The target is guanylate kinase from Eubacteriales, possibly a single domain of it, and the starting design is a 65-residue minibinder. Every structure and outcome here is computed by a model, and none has been checked by experiment.

Target sequence: MKKGSLIVLSGPSGSGKGTVVGELVKNSDFCVSVSATTRSPRDGEKEGVNYFFKTKEEFIALIDNNELIEYAEYLGNFYGTPSKFVEEKRNEGKNVILEIEVVGAKNIKDKCPDATMIFLLPPSMSVLKERLQGRGTESPEQIKNRLERAKEELTYIGNYEHFVVNDDLNTTVNTIFNIIKGE

Starting design: RPPEYTIVEVIGDADDDPGRLYRLEIPNDPLLSPKTVREYDAETGEEVPPTLRNVAKAVLKRFFQ

The predicted pose of the binder on its target:
Amino acid sequence: MKKGSLIVLSGPSGSGKGTVVGELVKNSDFCVSVSATTRSPRDGEKEGVNYFFKTKEEFIALIDNNELIEYAEYLGNFYGTPSKFVEEKRNEGKNVILEIEVVGAKNIKDKCPDATMIFLLPPSMSVLKERLQGRGTESPEQIKNRLERAKEELTYIGNYEHFVVNDDLNTTVNTIFNIIKGE
Amino acid sequence: RPPEYTIVEVIGDADDDPGRLYRLEIPNDPLLSPKTVREYDAETGEEVPPTLRNVAKAVLKRFFQ
Repeated sequence: MKKGSLIVLSGPSGSGKGTVVGELVKNSDFCVSVSATTRSPRDGEKEGVNYFFKTKEEFIALIDNNELIEYAEYLGNFYGTPSKFVEEKRNEGKNVILEIEVVGAKNIKDKCPDATMIFLLPPSMSVLKERLQGRGTESPEQIKNRLERAKEELTYIGNYEHFVVNDDLNTTVNTIFNIIKGE
Repeated sequence: RPPEYTIVEVIGDADDDPGRLYRLEIPNDPLLSPKTVREYDAETGEEVPPTLRNVAKAVLKRFFQ
């Protein structure tokens, strides 16, 4: 049985990463790994869906028991990738998507050199701004903060191997399929 | 339809020739990588193998244009 690919998919806020992942996993050859975090859940987030929400003590136990492929601190909270799910699914021939923060992505490549590193971009800065502004309920200061965060995330692009411009969803999904097939 | 590619110039950071200028042709294609981007030495005009470092710089520079 051919071992499934490990796919790290990152991109700035507004890149459409969640929508792309949602479409990819409609293909039964793909699944997504849920990260562990010490961050408190936000409204609408669910345990085991968005994250495994851990106390700091529980997260330290994951580290001590070697239950994480990688972990990193980001914006005052810890994030980590559970190793068992990833290994089991790859051994079943499933391609495993890691939807992780840009800081954690480098740690994955260091630990798993065969990981496929994909950075998702909006078509342009102006499209990114439009996507961040599209809710209409946020203050100018909140939009400015989201934009500055997105710009910071873009500085990590050099840690990735493929840069995929997300304009048309079906084109983006097929592009990612083709990257994986060509491996 | 937009042009087939966008031309972007970047400064390389190789240890033996810091500050050397490169010109990259970035296709109007959703997949950008060293396999899809063409890179030229801007001083000589010669095509050179694309490096991931220069491709990433050029992709980012185009994004902010």

The binder meets the kinase with a loop and a helix. In the loop, Pro30 and Leu32 form backbone hydrogen bonds with the target's Val165 and Phe163, along a strand. Leu32 also rests against Phe163, Pro30 against Thr171, and Leu31 against Thr175 and Ile179.

On the binder's helix, Leu52, Val55, Ala56 and Val59 gather around the target's Phe163, and Leu60 touches Leu154 and Ile157. Phe63 lies among the target's Pro122, Ser124, Met125, Leu128 and Leu154, with a backbone hydrogen bond to Met125, while Phe64 covers Met125, Lys151 and Leu154. Each step swaps one or two binder residues in the parent, meaning the best design so far.

The first step pairs Ser33→Asn with Arg53→Ser, and the variant ranks better. Ser33, in the binder's loop, only grazes the target's Glu161 and His162, whereas the longer asparagine reaches His162 with a hydrogen bond. Position 53, on the helix, has no lasting target contact as either residue. Elsewhere, Phe63 loses its backbone bond to Met125 and Phe64 loses touch with Leu154. The new bond is a plausible source of the gain, though the two swaps are not separated. Both pass into the new parent.

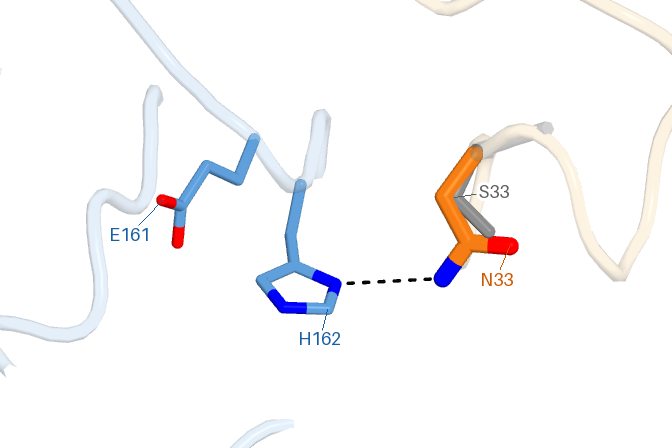
Ser33→Asn beside the target's Glu161 and His162, with the old side chain in gray, the new one in orange and target residues in blue. Throughout, dashed lines are the polar contacts of just the one model drawn; a bond that most other predictions lack is treated as absent in the text.

Next comes Ile26→Leu, which is favored by the calculation. Neither side chain at this position, on the binder's second strand, makes steady contact with the target. Phe63 regains its backbone bond to Met125, while Leu32 stops packing against Phe163. The effect may be indirect, through a small adjustment of the binder's fold. Leu26 is carried forward.

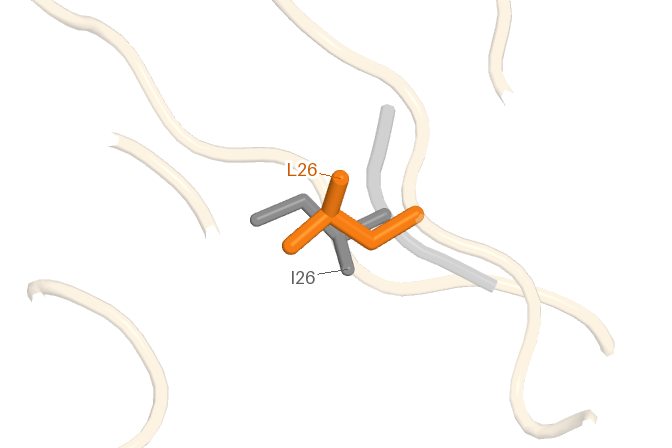
Ile26→Leu, with no target residue close enough to draw.

Lys35→Glu leaves the ranking about where it was. The swap reverses a charge in a binder loop, but neither residue engages the target, which probably explains the indifference. The parent keeps its lysine.

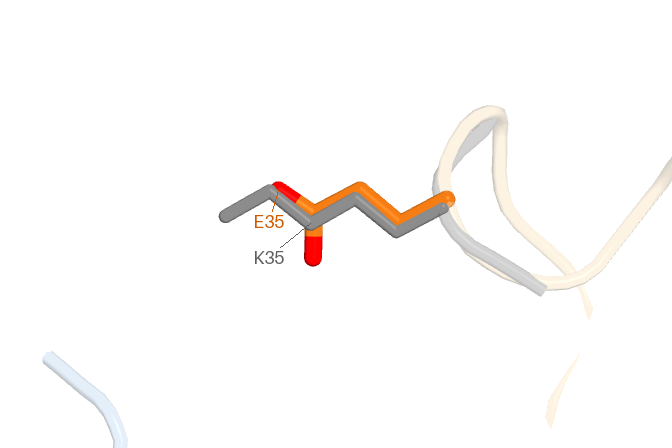
Lys35→Glu, with no target residue near enough to show.

With Phe63→Ala, the design ranks far worse. Alanine keeps the backbone bond to Met125 but gives up the ring's packing against the target's Pro122, Ser124, Met125, Leu128 and Leu154. Leu32 returns to Phe163, and Pro30 slips off Thr171. The backbone bond evidently cannot stand in for a large side chain filling this mostly nonpolar pocket. Phe63 stays.

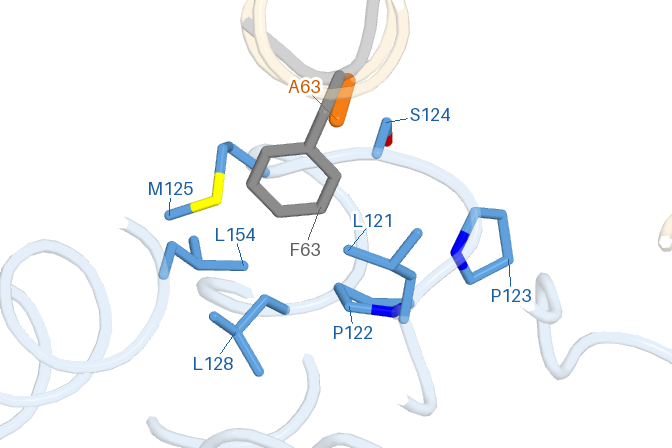
Phe63→Ala among the target's Leu121, Pro122, Pro123, Ser124, Met125, Leu128 and Leu154.

Pro34→Lys together with Ala56→Glu is computed to be strongly unfavorable. In the parent, Pro34 just brushes the target's Glu161, and Ala56 sits against Phe163. The model cannot place the variant with confidence, so there are no new contacts to read. A carboxylate pressed against an aromatic ring could be costly, as could losing proline's restraint on the loop. Neither swap can be blamed alone, and both are dropped.

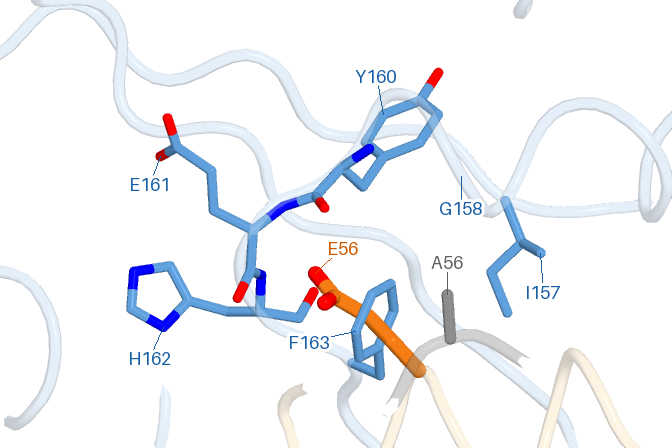
Ala56→Glu, with the variant laid onto the parent's pose near the target's Ile157, Gly158 and Tyr160 to Phe163.

Combining Asp16→Pro with Lys35→Glu makes little predicted difference. Both loop positions stay clear of the target before and after, so the added rigidity and altered charge seem not to reach the interface. The parent is unchanged.

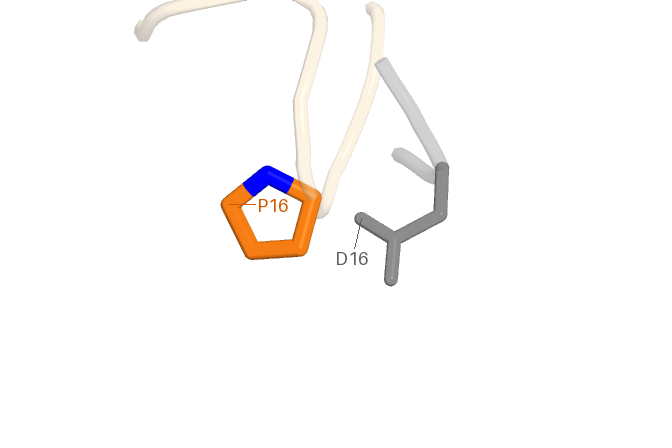
Asp16→Pro, with no target residue within drawing range.

Ala14→Asp, again with Lys35→Glu, ranks about level with the parent. The pair makes the binder more negative, but at loop positions that find no steady partner on the kinase. Neither swap is kept.

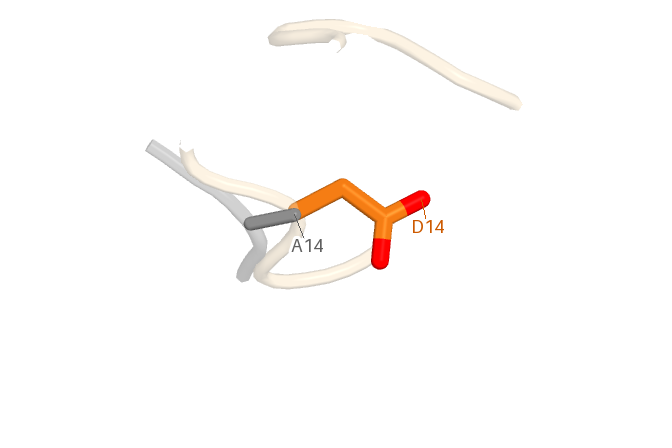
Ala14→Asp, shown without target residues because none is close.

For Pro3→Ser plus Lys35→Glu, the predicted effect is roughly neutral. Position 3 lies near the binder's amino terminus and, like position 35, holds no contact with the target in either form. The parent stands.

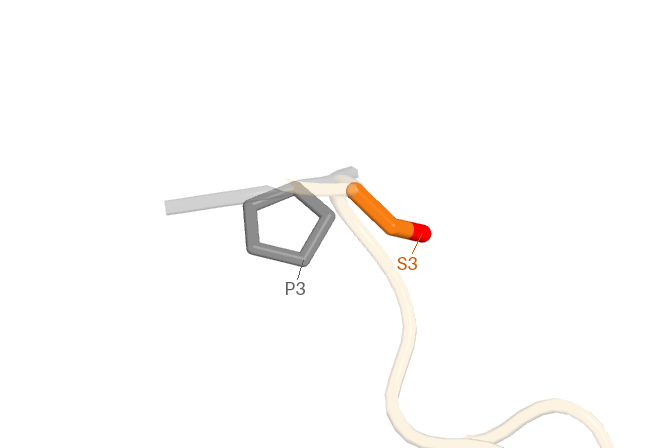
Pro3→Ser, with no target residue nearby to draw.

Val59→Glu is predicted to weaken binding sharply. In the parent, this helix valine lies against the target's Ile157 and Phe163, and with glutamate no reliable complex emerges. A charge buried between those hydrophobic side chains would have to shed its water without an obvious partner, a likely reason for the loss. Valine is retained.

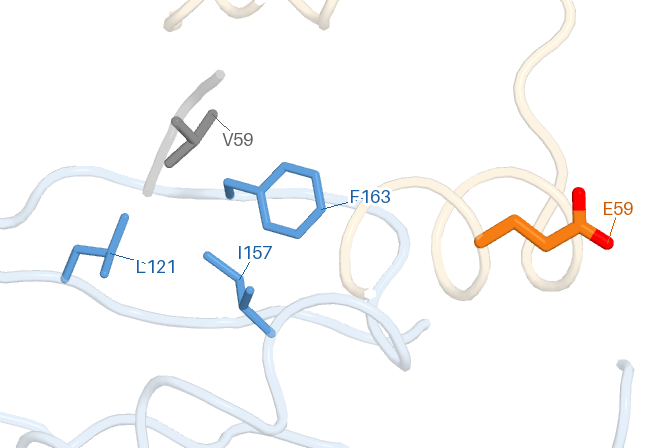
Val59→Glu, with the variant overlaid on the parent's pose beside the target's Leu121, Ile157 and Phe163.

The step joining Leu32→Ile and Phe63→Trp ranks worse. Ile32 keeps the backbone bond to the target's Phe163 and adds packing against it. Trp63 holds phenylalanine's packing partners and also reaches Leu121, but it trades the backbone bond with Met125 for a hydrogen bond to the backbone of Pro122. Pro30 leaves Thr171. Extra contact need not mean a better fit: the larger ring may displace the binder, although the isoleucine could also be responsible. Both swaps are set aside.

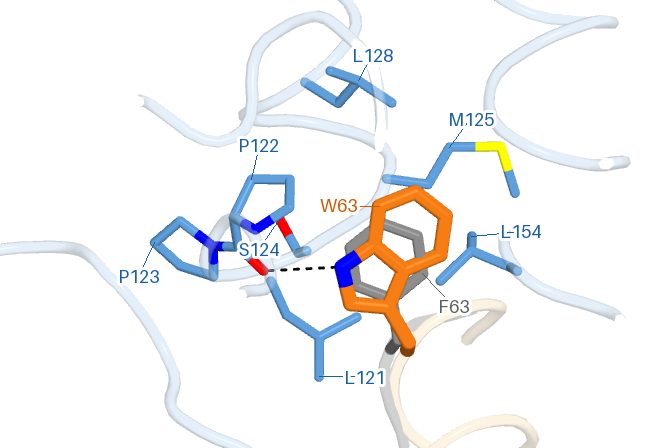
Phe63→Trp among the target's Leu121 to Met125, Leu128 and Leu154.

The calculation heavily disfavors Val55→Phe. Val55 packs from the binder's helix onto the target's Phe163, and the variant's placement is too uncertain to interpret. Since both side chains are hydrophobic, size or shape is the likelier problem, with too little room for another ring. The parent keeps Val55.

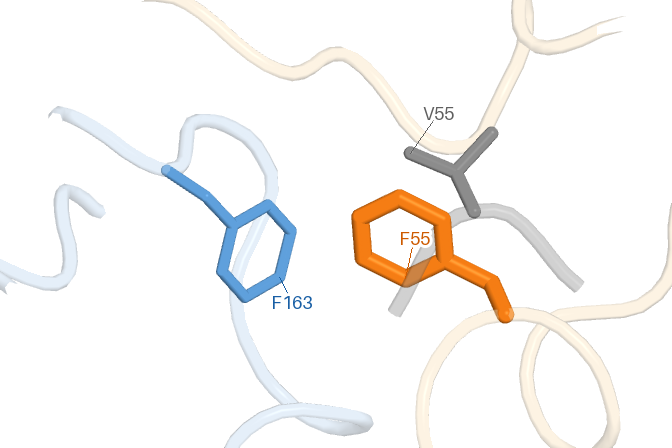
Val55→Phe next to the target's Phe163.

When Asn33→Ser accompanies Phe64→Asn, the predicted effect is negative. Serine loses the hydrogen bond and packing with the target's His162, leaving only glancing contact there and at Glu161. Phe64 lies on Met125 and Leu154 in the parent, but the small, polar asparagine merely skims Met125. Leu52 picks up Tyr160, and Phe63 picks up Leu121 and Pro123, apparently without making up the difference. Either loss could matter, and neither swap is adopted.

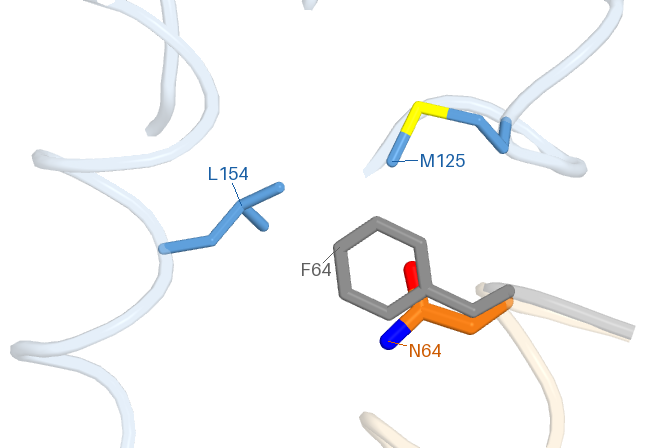
Phe64→Asn beside the target's Met125 and Leu154.

Ala56→Met is computed to be unfavorable. Alanine touches only Phe163, while methionine also extends to the target's Ile157 and Gly158. The binder's Val59, however, loses Ile157. This suggests that the longer side chain crowds its neighbor out of a good contact, so alanine remains.

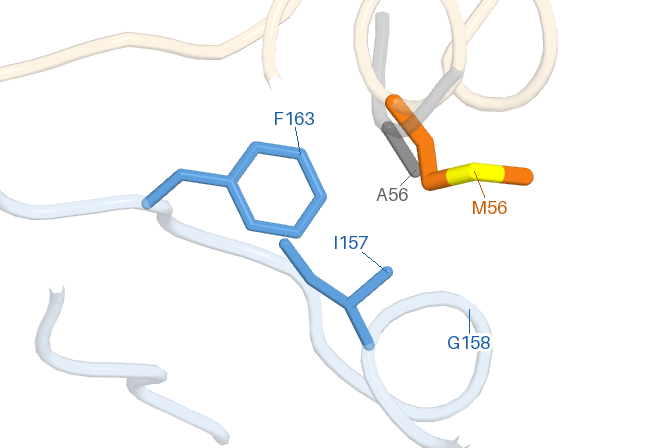
Ala56→Met near the target's Ile157, Gly158 and Phe163.

Making Pro30→Asp and Leu32→Phe together yields a design that ranks far worse. Asp30 lacks proline's backbone bond to Val165 and its packing on Thr171, and makes only faint contact with the target's Phe163, Val164 and Thr175. Phe32 keeps the backbone bond to Phe163 and packs against it, while Phe63 loses Leu128. Loosening the loop from the target's strand is a reasonable explanation, though the pair does not show which swap causes it. The parent is retained.

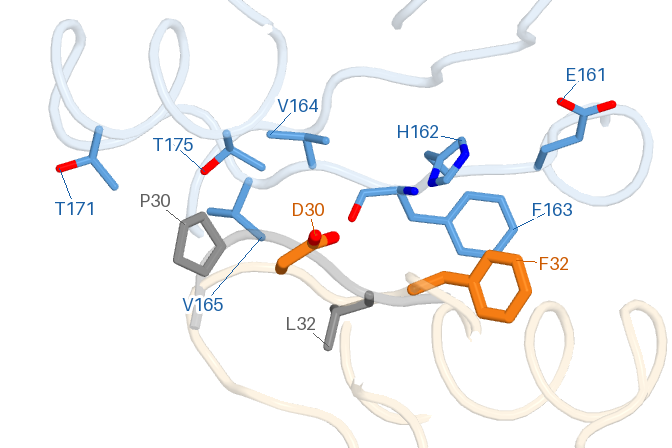
Pro30→Asp and Leu32→Phe alongside the target's Glu161 to Val165, Thr171 and Thr175.

Ala56→Val is disfavored by the calculation. Valine keeps the contact with the target's Phe163 and adds Gly158, but Leu52 loses Glu161 and Val59 again loses Ile157. Alongside the methionine and the paired glutamate results, this points to a tight space that suits a small side chain. The swap is not kept.

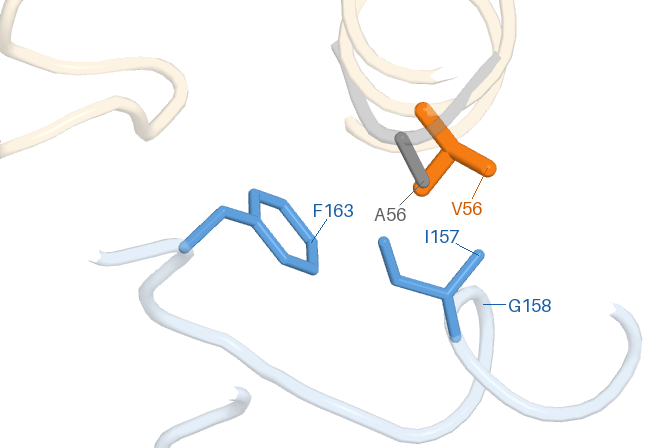
Ala56→Val near the target's Ile157, Gly158 and Phe163.

The best design overall carries Ile26→Leu, Ser33→Asn and Arg53→Ser. It ranks far better than the start, and its interface is predicted with confidence.

Final design: RPPEYTIVEVIGDADDDPGRLYRLELPNDPLLNPKTVREYDAETGEEVPPTLSNVAKAVLKRFFQ

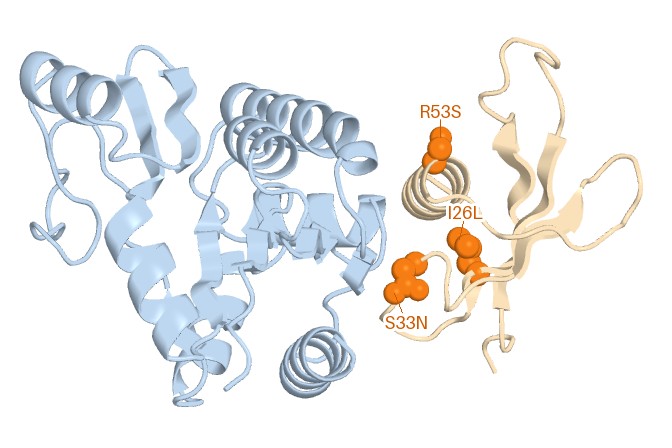
The final complex, with the target in pale blue, the binder in pale orange and the side chains that differ from the start as orange spheres.

Against this target, the predictions favor a loop that hydrogen-bonds along the strand at Phe163 and Val165, with the binder's Pro30 and Leu32 left in place and Asn33 reaching His162, though these preferences come from paired swaps. On the helix, they favor compact nonpolar side chains around the target's Phe163: Val55, Ala56 and Val59. They also favor a large hydrophobic side chain at position 63 for the pocket by Met125, Leu128 and Leu154, with phenylalanine in the best-ranked designs and Phe64 probably helping beside it.

Away from the interface, leucine is preferred to isoleucine at position 26, while the swaps tried at 3, 14, 16 and 35 make little difference. What the predictions advise against is adding bulk at 55 or 56, burying a charge at 59, emptying the pocket at 63, or detaching the loop from the target's strand.